The target, a DUF4494 domain-containing protein or possibly one domain of it: MDEKFFVAKLTFSLPDENTGKMKKVREEKLVKGYSVTDVEAKVTEKYQNFTQDWRITAVSESKIDEVFQ

The starting binder, a nanobody of 125 residues: QVQLVESGGGSVQAGGSLRLSCVASGDTDIIDAMGWFRQAPGKEREGVAALNVRSGSTYYADSVKGRFTVSLDNAKNTVYLQMNSLKPEDTALYYCAASLIASGDLLNRYRYQYWGQGTQVTVSA

Predicted starting complex, target first:
Amino acid sequence: MDEKFFVAKLTFSLPDENTGKMKKVREEKLVKGYSVTDVEAKVTEKYQNFTQDWRITAVSESKIDEVFQ
Amino acid sequence: QVQLVESGGGSVQAGGSLRLSCVASGDTDIIDAMGWFRQAPGKEREGVAALNVRSGSTYYADSVKGRFTVSLDNAKNTVYLQMNSLKPEDTALYYCAASLIASGDLLNRYRYQYWGQGTQVTVSA
Repeated sequence: MDEKFFVAKLTFSLPDENTGKMKKVREEKLVKGYSVTDVEAKVTEKYQNFTQDWRITAVSESKIDEVFQ
Repeated sequence: QVQLVESGGGSVQAGGSLRLSCVASGDTDIIDAMGWFRQAPGKEREGVAALNVRSGSTYYADSVKGRFTVSLDNAKNTVYLQMNSLKPEDTALYYCAASLIASGDLLNRYRYQYWGQGTQVTVSA
């Protein structure tokens, strides 16, 4: 069983440098994994010690076959 | 669990150069960005230079553009700050920082989760 590419969408709650008020920051990660559940686990492991509020808002399989570098 | 250790600070005359190093250890694979910040007495900590670890893109405060260069040696998990044409206003405690977030303004200190203890740079006239 081969790994596939998934897109994981995340939201972080971070203070704005100028106002000090919390703002939502969105990020999308391209993650190799075997399933949505596998990718959720990998992302959770990366951010498990993050001290501010964060969440995974979506994980979906991507049609990307290759990252060409 | 990332640890950051800075080195290379010191005293230099205006117009001189210094090279700061920051060695990252621990779970370094989770790092998406690295940055250099500085804090002068009576001032807030400000972003100086930053690097997106994945893309290699670099970012600089206007006050240091053309004089400072940030670079990464992935094999050694070490980020450098080459500081040329130093001025007395560059005098500050310089901090290395690492972020798990690569998007947005990488000179924003609130993007960073891990910090070193700092290394002093003093530039005399």

The site on the target spans strand residues Phe12, Leu14, Pro15 and Val25 to Lys29, a helical stretch from Glu45 to Tyr47, and loop residues Glu17, Asn49 and Phe50. The nanobody approaches mainly through CDR1 and CDR3, and its numbering is sequential rather than by an antibody scheme. Every structure and effect described here is computed, and no binding has been measured.

## Serine at 32

What does D32S do in CDR1? It is expected to reduce affinity. The binder's Asp32 forms salt bridges with target Lys29 and Lys46, despite the like charge of Glu27 nearby. Serine is neutral, and the variant cannot be placed reliably on the target, so the starting design remains the current lead.

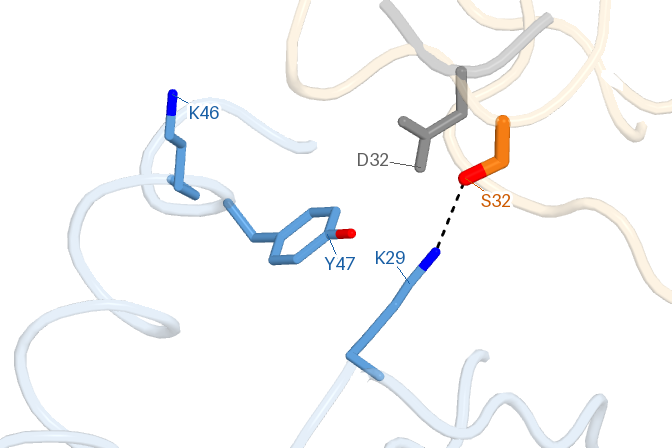
D32S beside target Lys29, Lys46 and Tyr47, with the old side chain gray, the new one orange and target residues blue. The close-ups each come from a single predicted structure, whose polar contacts are dashed; only those that persist from model to model count as bonds in the text.

## Aspartate at 103

How does S103D fare in CDR3? Predicted affinity falls. Ser103 packs against target Glu27 and hydrogen bonds to it through both backbone and side chain. Aspartate would set one negative charge against another, which may be why no dependable binding mode emerges.

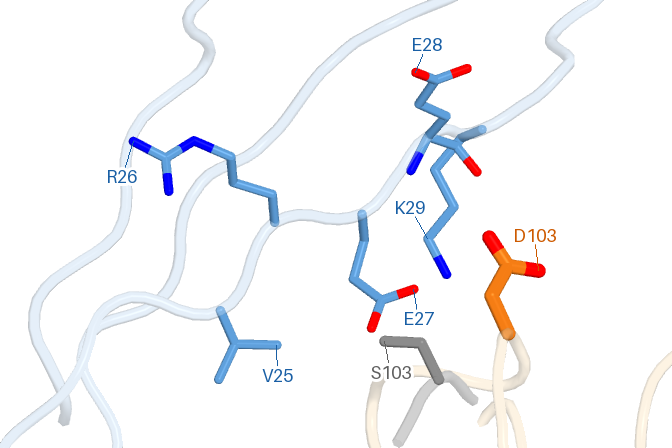
S103D beside the target stretch from Val25 to Lys29.

## Tryptophan at 101

What about I101W, also in CDR3? This mutation is expected to weaken binding. Ile101 rests on a hydrophobic patch of target Phe12, Leu14 and Phe50. Tryptophan is hydrophobic too, but the variant's placement is uncertain, perhaps because the large ring does not fit.

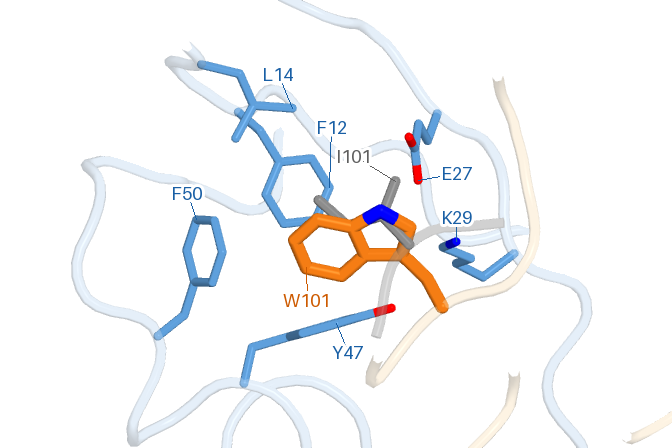
I101W with target Phe12, Leu14, Glu27 and Phe50 among its neighbors.

## Glycine at 103, histidine at 110

What happens with S103G/Y110H? Expected affinity stays about the same, and neither mutation is kept. Gly103 retains only the backbone hydrogen bond to target Glu27. Tyr110 packs on target Pro15 and Glu17, histidine on Pro15 alone. Meanwhile the binder's Asn108 gains a hydrogen bond to the Pro15 backbone, and its Asp105 no longer sits close to Glu17. These gains and losses may cancel.

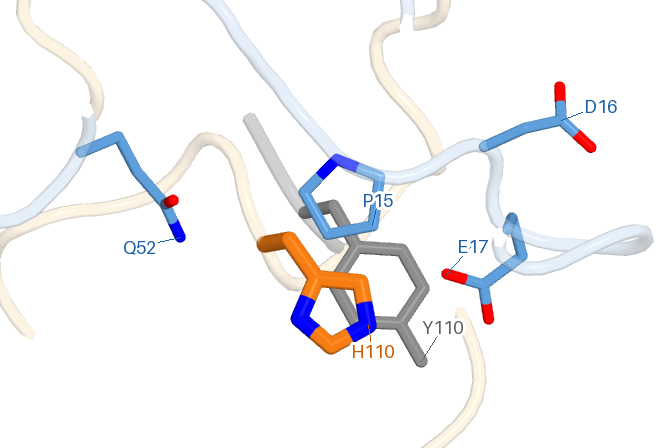
Y110H near target Pro15, Asp16 and Glu17.

## Alanine at 32

Where does D32A take the design? Toward lower predicted affinity. Alanine cannot replace the salt bridges to target Lys29 and Lys46, and the modelled complex is unreliable. As with serine, the missing charge is a likely cause.

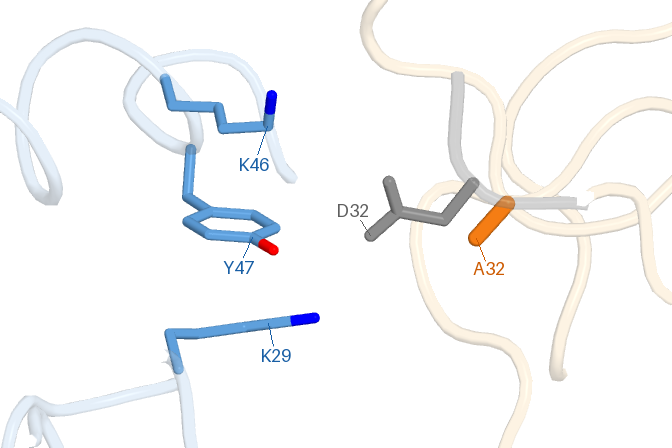
D32A near target Lys29, Lys46 and Tyr47.

## Isoleucine at 109

Does R109I make a difference? Hardly any to predicted affinity, and arginine stays. Arg109 in CDR3 forms a salt bridge with target Glu17, which isoleucine only grazes. This bridge seems dispensable here, possibly because water competes well for a charge on a loop.

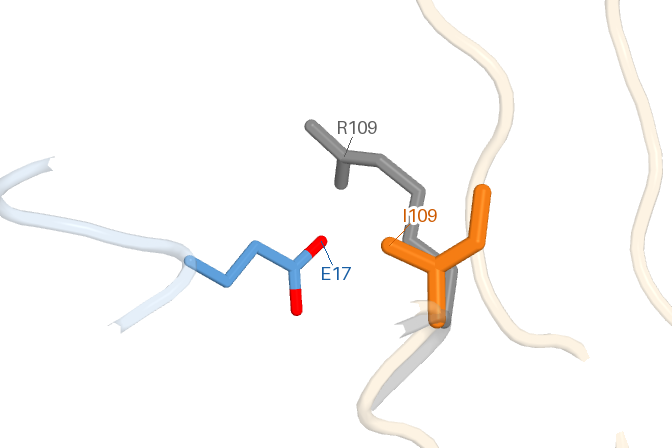
R109I beside target Glu17.

## Tyrosine at 30

And I30Y, in CDR1? It is expected to enhance affinity, and the variant becomes the current lead. Ile30 packs against target Lys46. Tyrosine keeps that contact and adds a backbone hydrogen bond to the same residue. A flat ring can lie along lysine's carbon chain, which may help seat the loop.

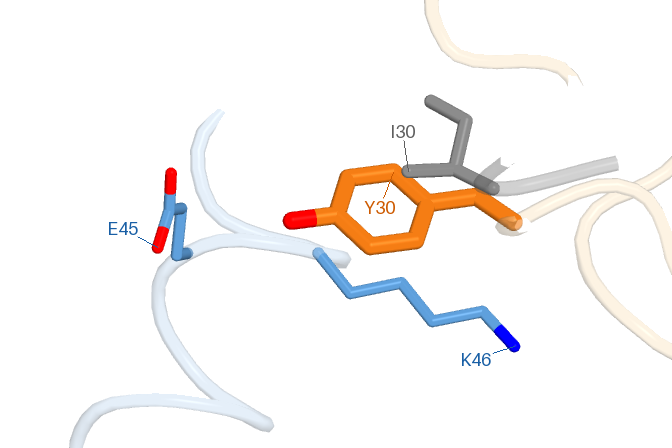
I30Y next to target Glu45 and Lys46.

## Proline at 108, lysine at 111

What comes of N108P/R111K in CDR3? Predicted affinity rises, and both mutations join the current lead. Asn108 packs on target Glu17, whereas proline makes no lasting contact. Arg111 packs on target Leu14, whereas lysine just brushes Leu14 and Val25. The binder's Tyr110 shifts from Pro15 to target Leu14 and Lys23, and its Ile101 leaves Phe50.

These contacts do not readily explain the gain. Proline may stiffen the loop usefully, but neither mutation is tested alone.

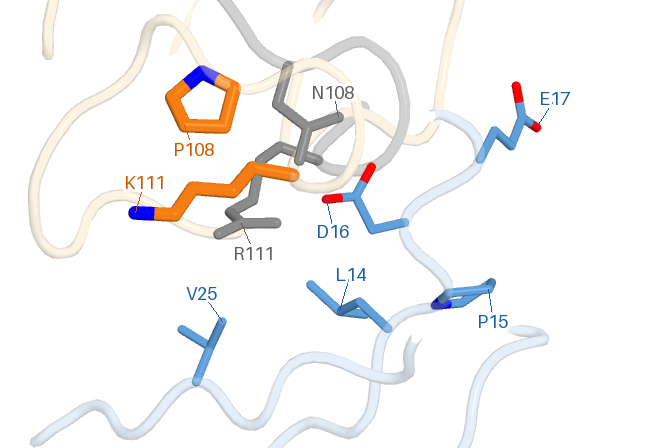
R111K and N108P beside target Leu14 to Glu17 and Val25.

## Tryptophan at 110

How is Y110W received? It is expected to reduce affinity sharply. In the current lead, Tyr110 lies against target Leu14, Asp16 and Lys23. Tryptophan keeps Leu14 and Lys23 and trades Asp16 for Glu17 and Val25. Contact alone does not account for such a drop, though the extra bulk may strain the loop's fit.

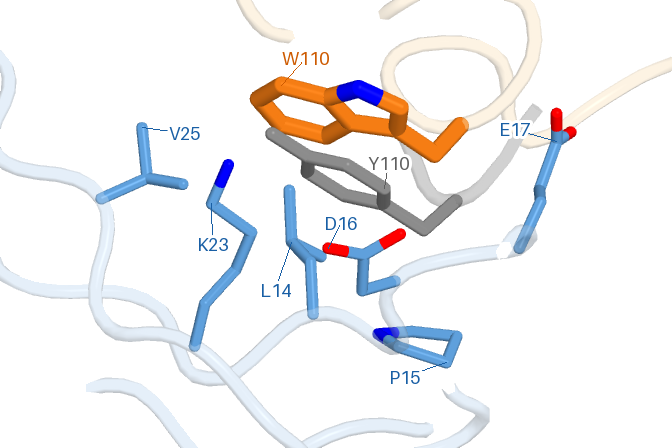
Y110W among target Leu14 to Glu17, Lys23 and Val25.

## Glutamine at 32

What follows from D32Q? A large loss of predicted affinity. Glutamine can hydrogen bond, but it cannot form aspartate's salt bridges with target Lys29 and Lys46, and the variant settles into no trustworthy position. Polarity without charge appears insufficient.

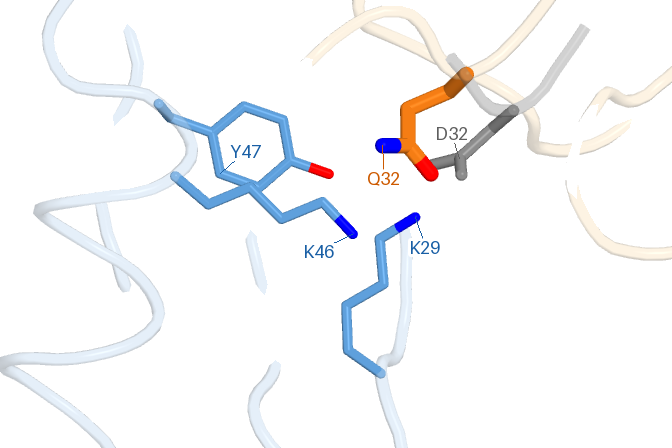
D32Q facing target Lys29, Lys46 and Tyr47.

## Valine at 100

Does L100V matter in CDR3? Expected affinity is essentially unchanged, and leucine is retained. Leu100 packs on target Tyr47 and makes a backbone hydrogen bond to it. Valine loses the bond but packs on Phe12, Tyr47 and Phe50. The binder's Tyr30 gives up its bond to Lys46 and meets target Tyr47, Asn49 and Phe50. Binder Ser103 loses a bond to the target's Arg26 backbone, while Asp32 eases away from Glu27. Packing seems to offset the lost hydrogen bonds.

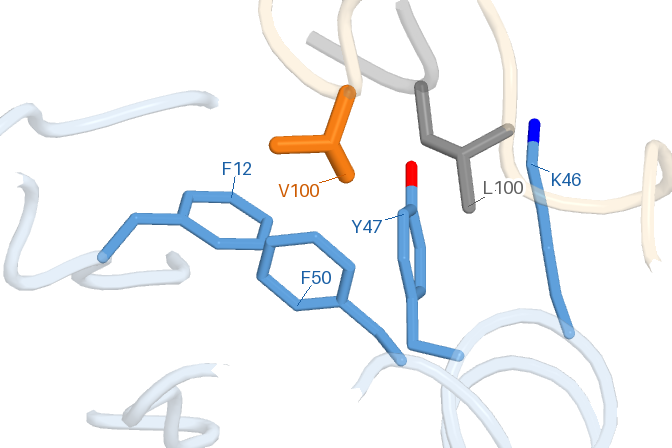
L100V with target Phe12, Lys46, Tyr47 and Phe50.

## Leucine at 101

What is the effect of I101L? The mutation is expected to enhance affinity and enters the current lead. Isoleucine here packs on target Phe12 and Leu14, leucine on Phe12 and Glu27. The binder loses hydrogen bonds from Tyr30 to target Lys46 and from Ser103 to the Arg26 backbone, so the contacts leave the gain unexplained. Leucine is the same size but branches farther from the backbone, and may simply fit better.

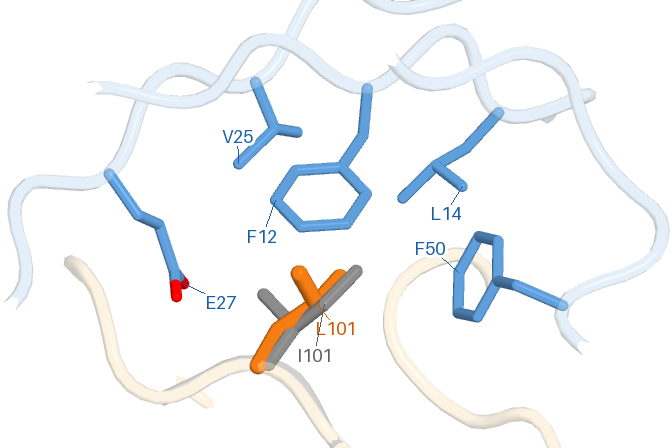
I101L amid target Phe12, Leu14, Val25, Glu27 and Phe50.

## Glycine at 103

How does S103G do alone? It lowers predicted affinity. Glycine keeps the backbone bond to target Glu27 but loses serine's side-chain bond and packing, and new contacts from binder Leu101 to target Val25 and Phe50 apparently do not compensate. Its neutral showing alongside Y110H may reflect that partner or the earlier background.

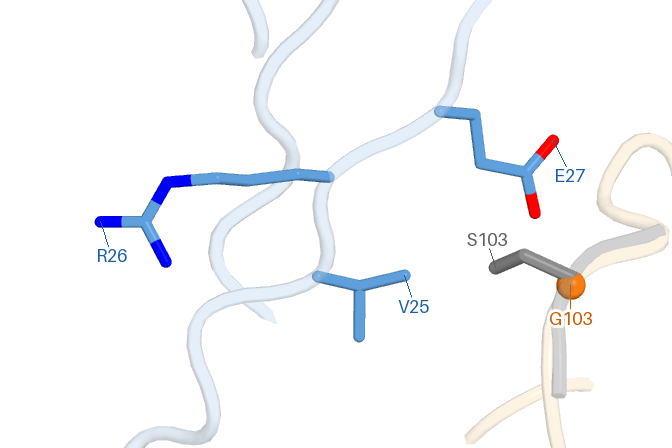
S103G beside target Val25, Arg26 and Glu27.

## Threonine at 110

What does Y110T bring? Higher expected affinity, making this variant the current lead. In place of tyrosine's packing on target Leu14, Asp16 and Lys23, threonine hydrogen bonds to the Pro15 backbone and packs on Pro15 and Glu17. The binder's Tyr30 regains its bond to Lys46, and Leu101 reaches Leu14 and Phe50 as Leu100 leaves Phe50. Given tryptophan's result, a compact polar residue plausibly lets the loop settle better.

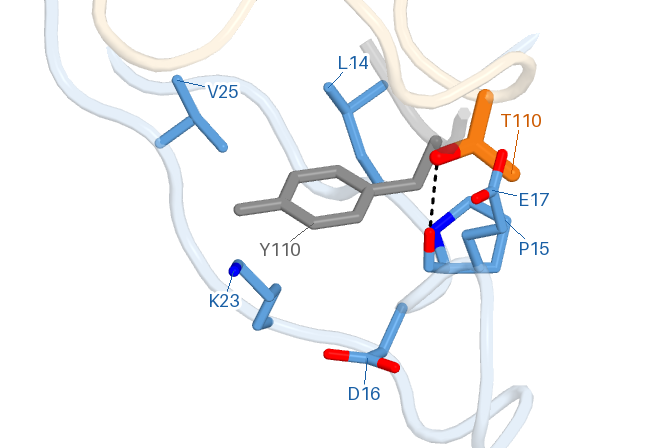
Y110T among target Leu14 to Glu17, Lys23 and Val25.

## Proline at 29

Does D29P in CDR1 change anything? Predicted affinity holds about level, and the mutation is left out. Neither aspartate nor proline is in steady contact with the target, which probably explains the indifference.

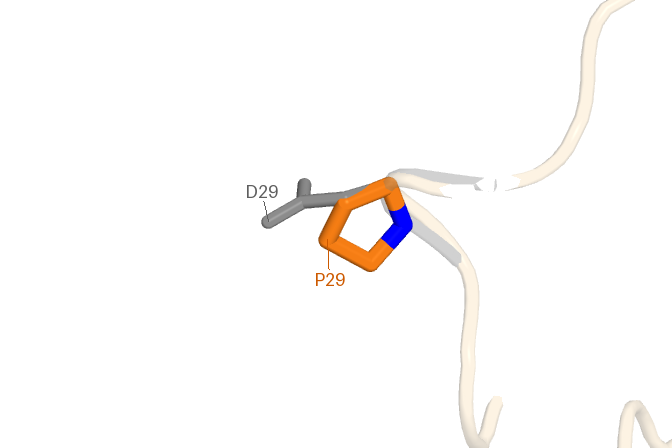
D29P, with no target residue near enough to draw.

## Glycine at 32

What is the result of D32G? Affinity is expected to fall steeply. Glycine loses the salt bridges to target Lys29 and Lys46 and makes no sustained contact. Backbone hydrogen bonds from binder Tyr30 to Lys46 and from Leu100 to Tyr47 also go, suggesting that Asp32 steadies its neighbors. Relief of the like-charge pairings, Asp32 with Glu27 and binder Arg54 with Lys46, is evidently not enough.

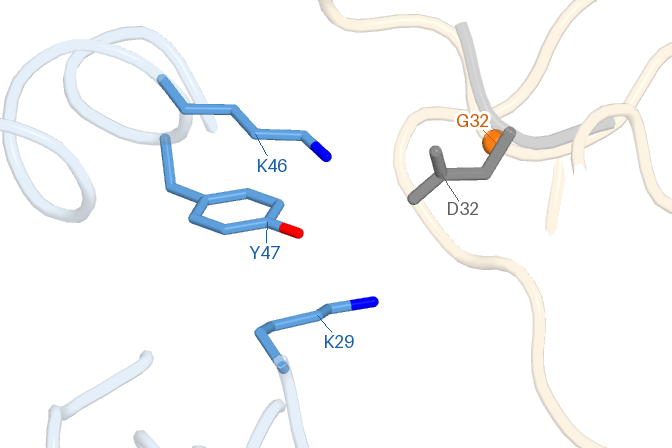
D32G near target Lys29, Lys46 and Tyr47.

## The design and its target

The best design overall carries I30Y/I101L/N108P/Y110T/R111K. It is expected to bind far more strongly than the starting nanobody, and its interface is modelled with confidence.

Its sequence: QVQLVESGGGSVQAGGSLRLSCVASGDTDYIDAMGWFRQAPGKEREGVAALNVRSGSTYYADSVKGRFTVSLDNAKNTVYLQMNSLKPEDTALYYCAASLLASGDLLPRTKYQYWGQGTQVTVSA

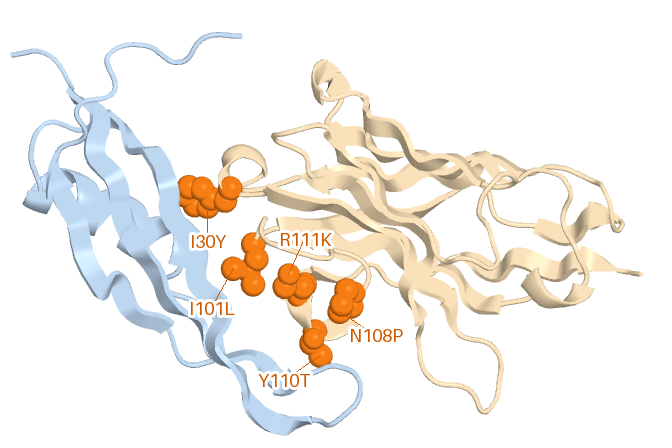
The whole final complex, with the target pale blue, the binder pale orange and the side chains that differ from the start as orange spheres.

So what does this target want? The predictions favor aspartate at binder position 32, paired with target Lys29 and Lys46, with Tyr30 alongside on Lys46. In CDR3 they favor leucine or valine at 100 against Tyr47, and leucine at 101 on the patch of Phe12, Leu14 and Phe50. The backbone at 102 and 103 bonds to target Glu27, helped by serine's small hydroxyl at 103. Threonine suits 110, where it reaches the Pro15 backbone, and Pro108 and Lys111 are supported only as a pair.

Binder position 29 looks tolerant. So does 109 in the starting design, although Arg109 engages target Glu17 more closely in the final one. The predictions argue against a neutral residue at 32, aspartate or a lone change to glycine at 103, and tryptophan at either 101 or 110.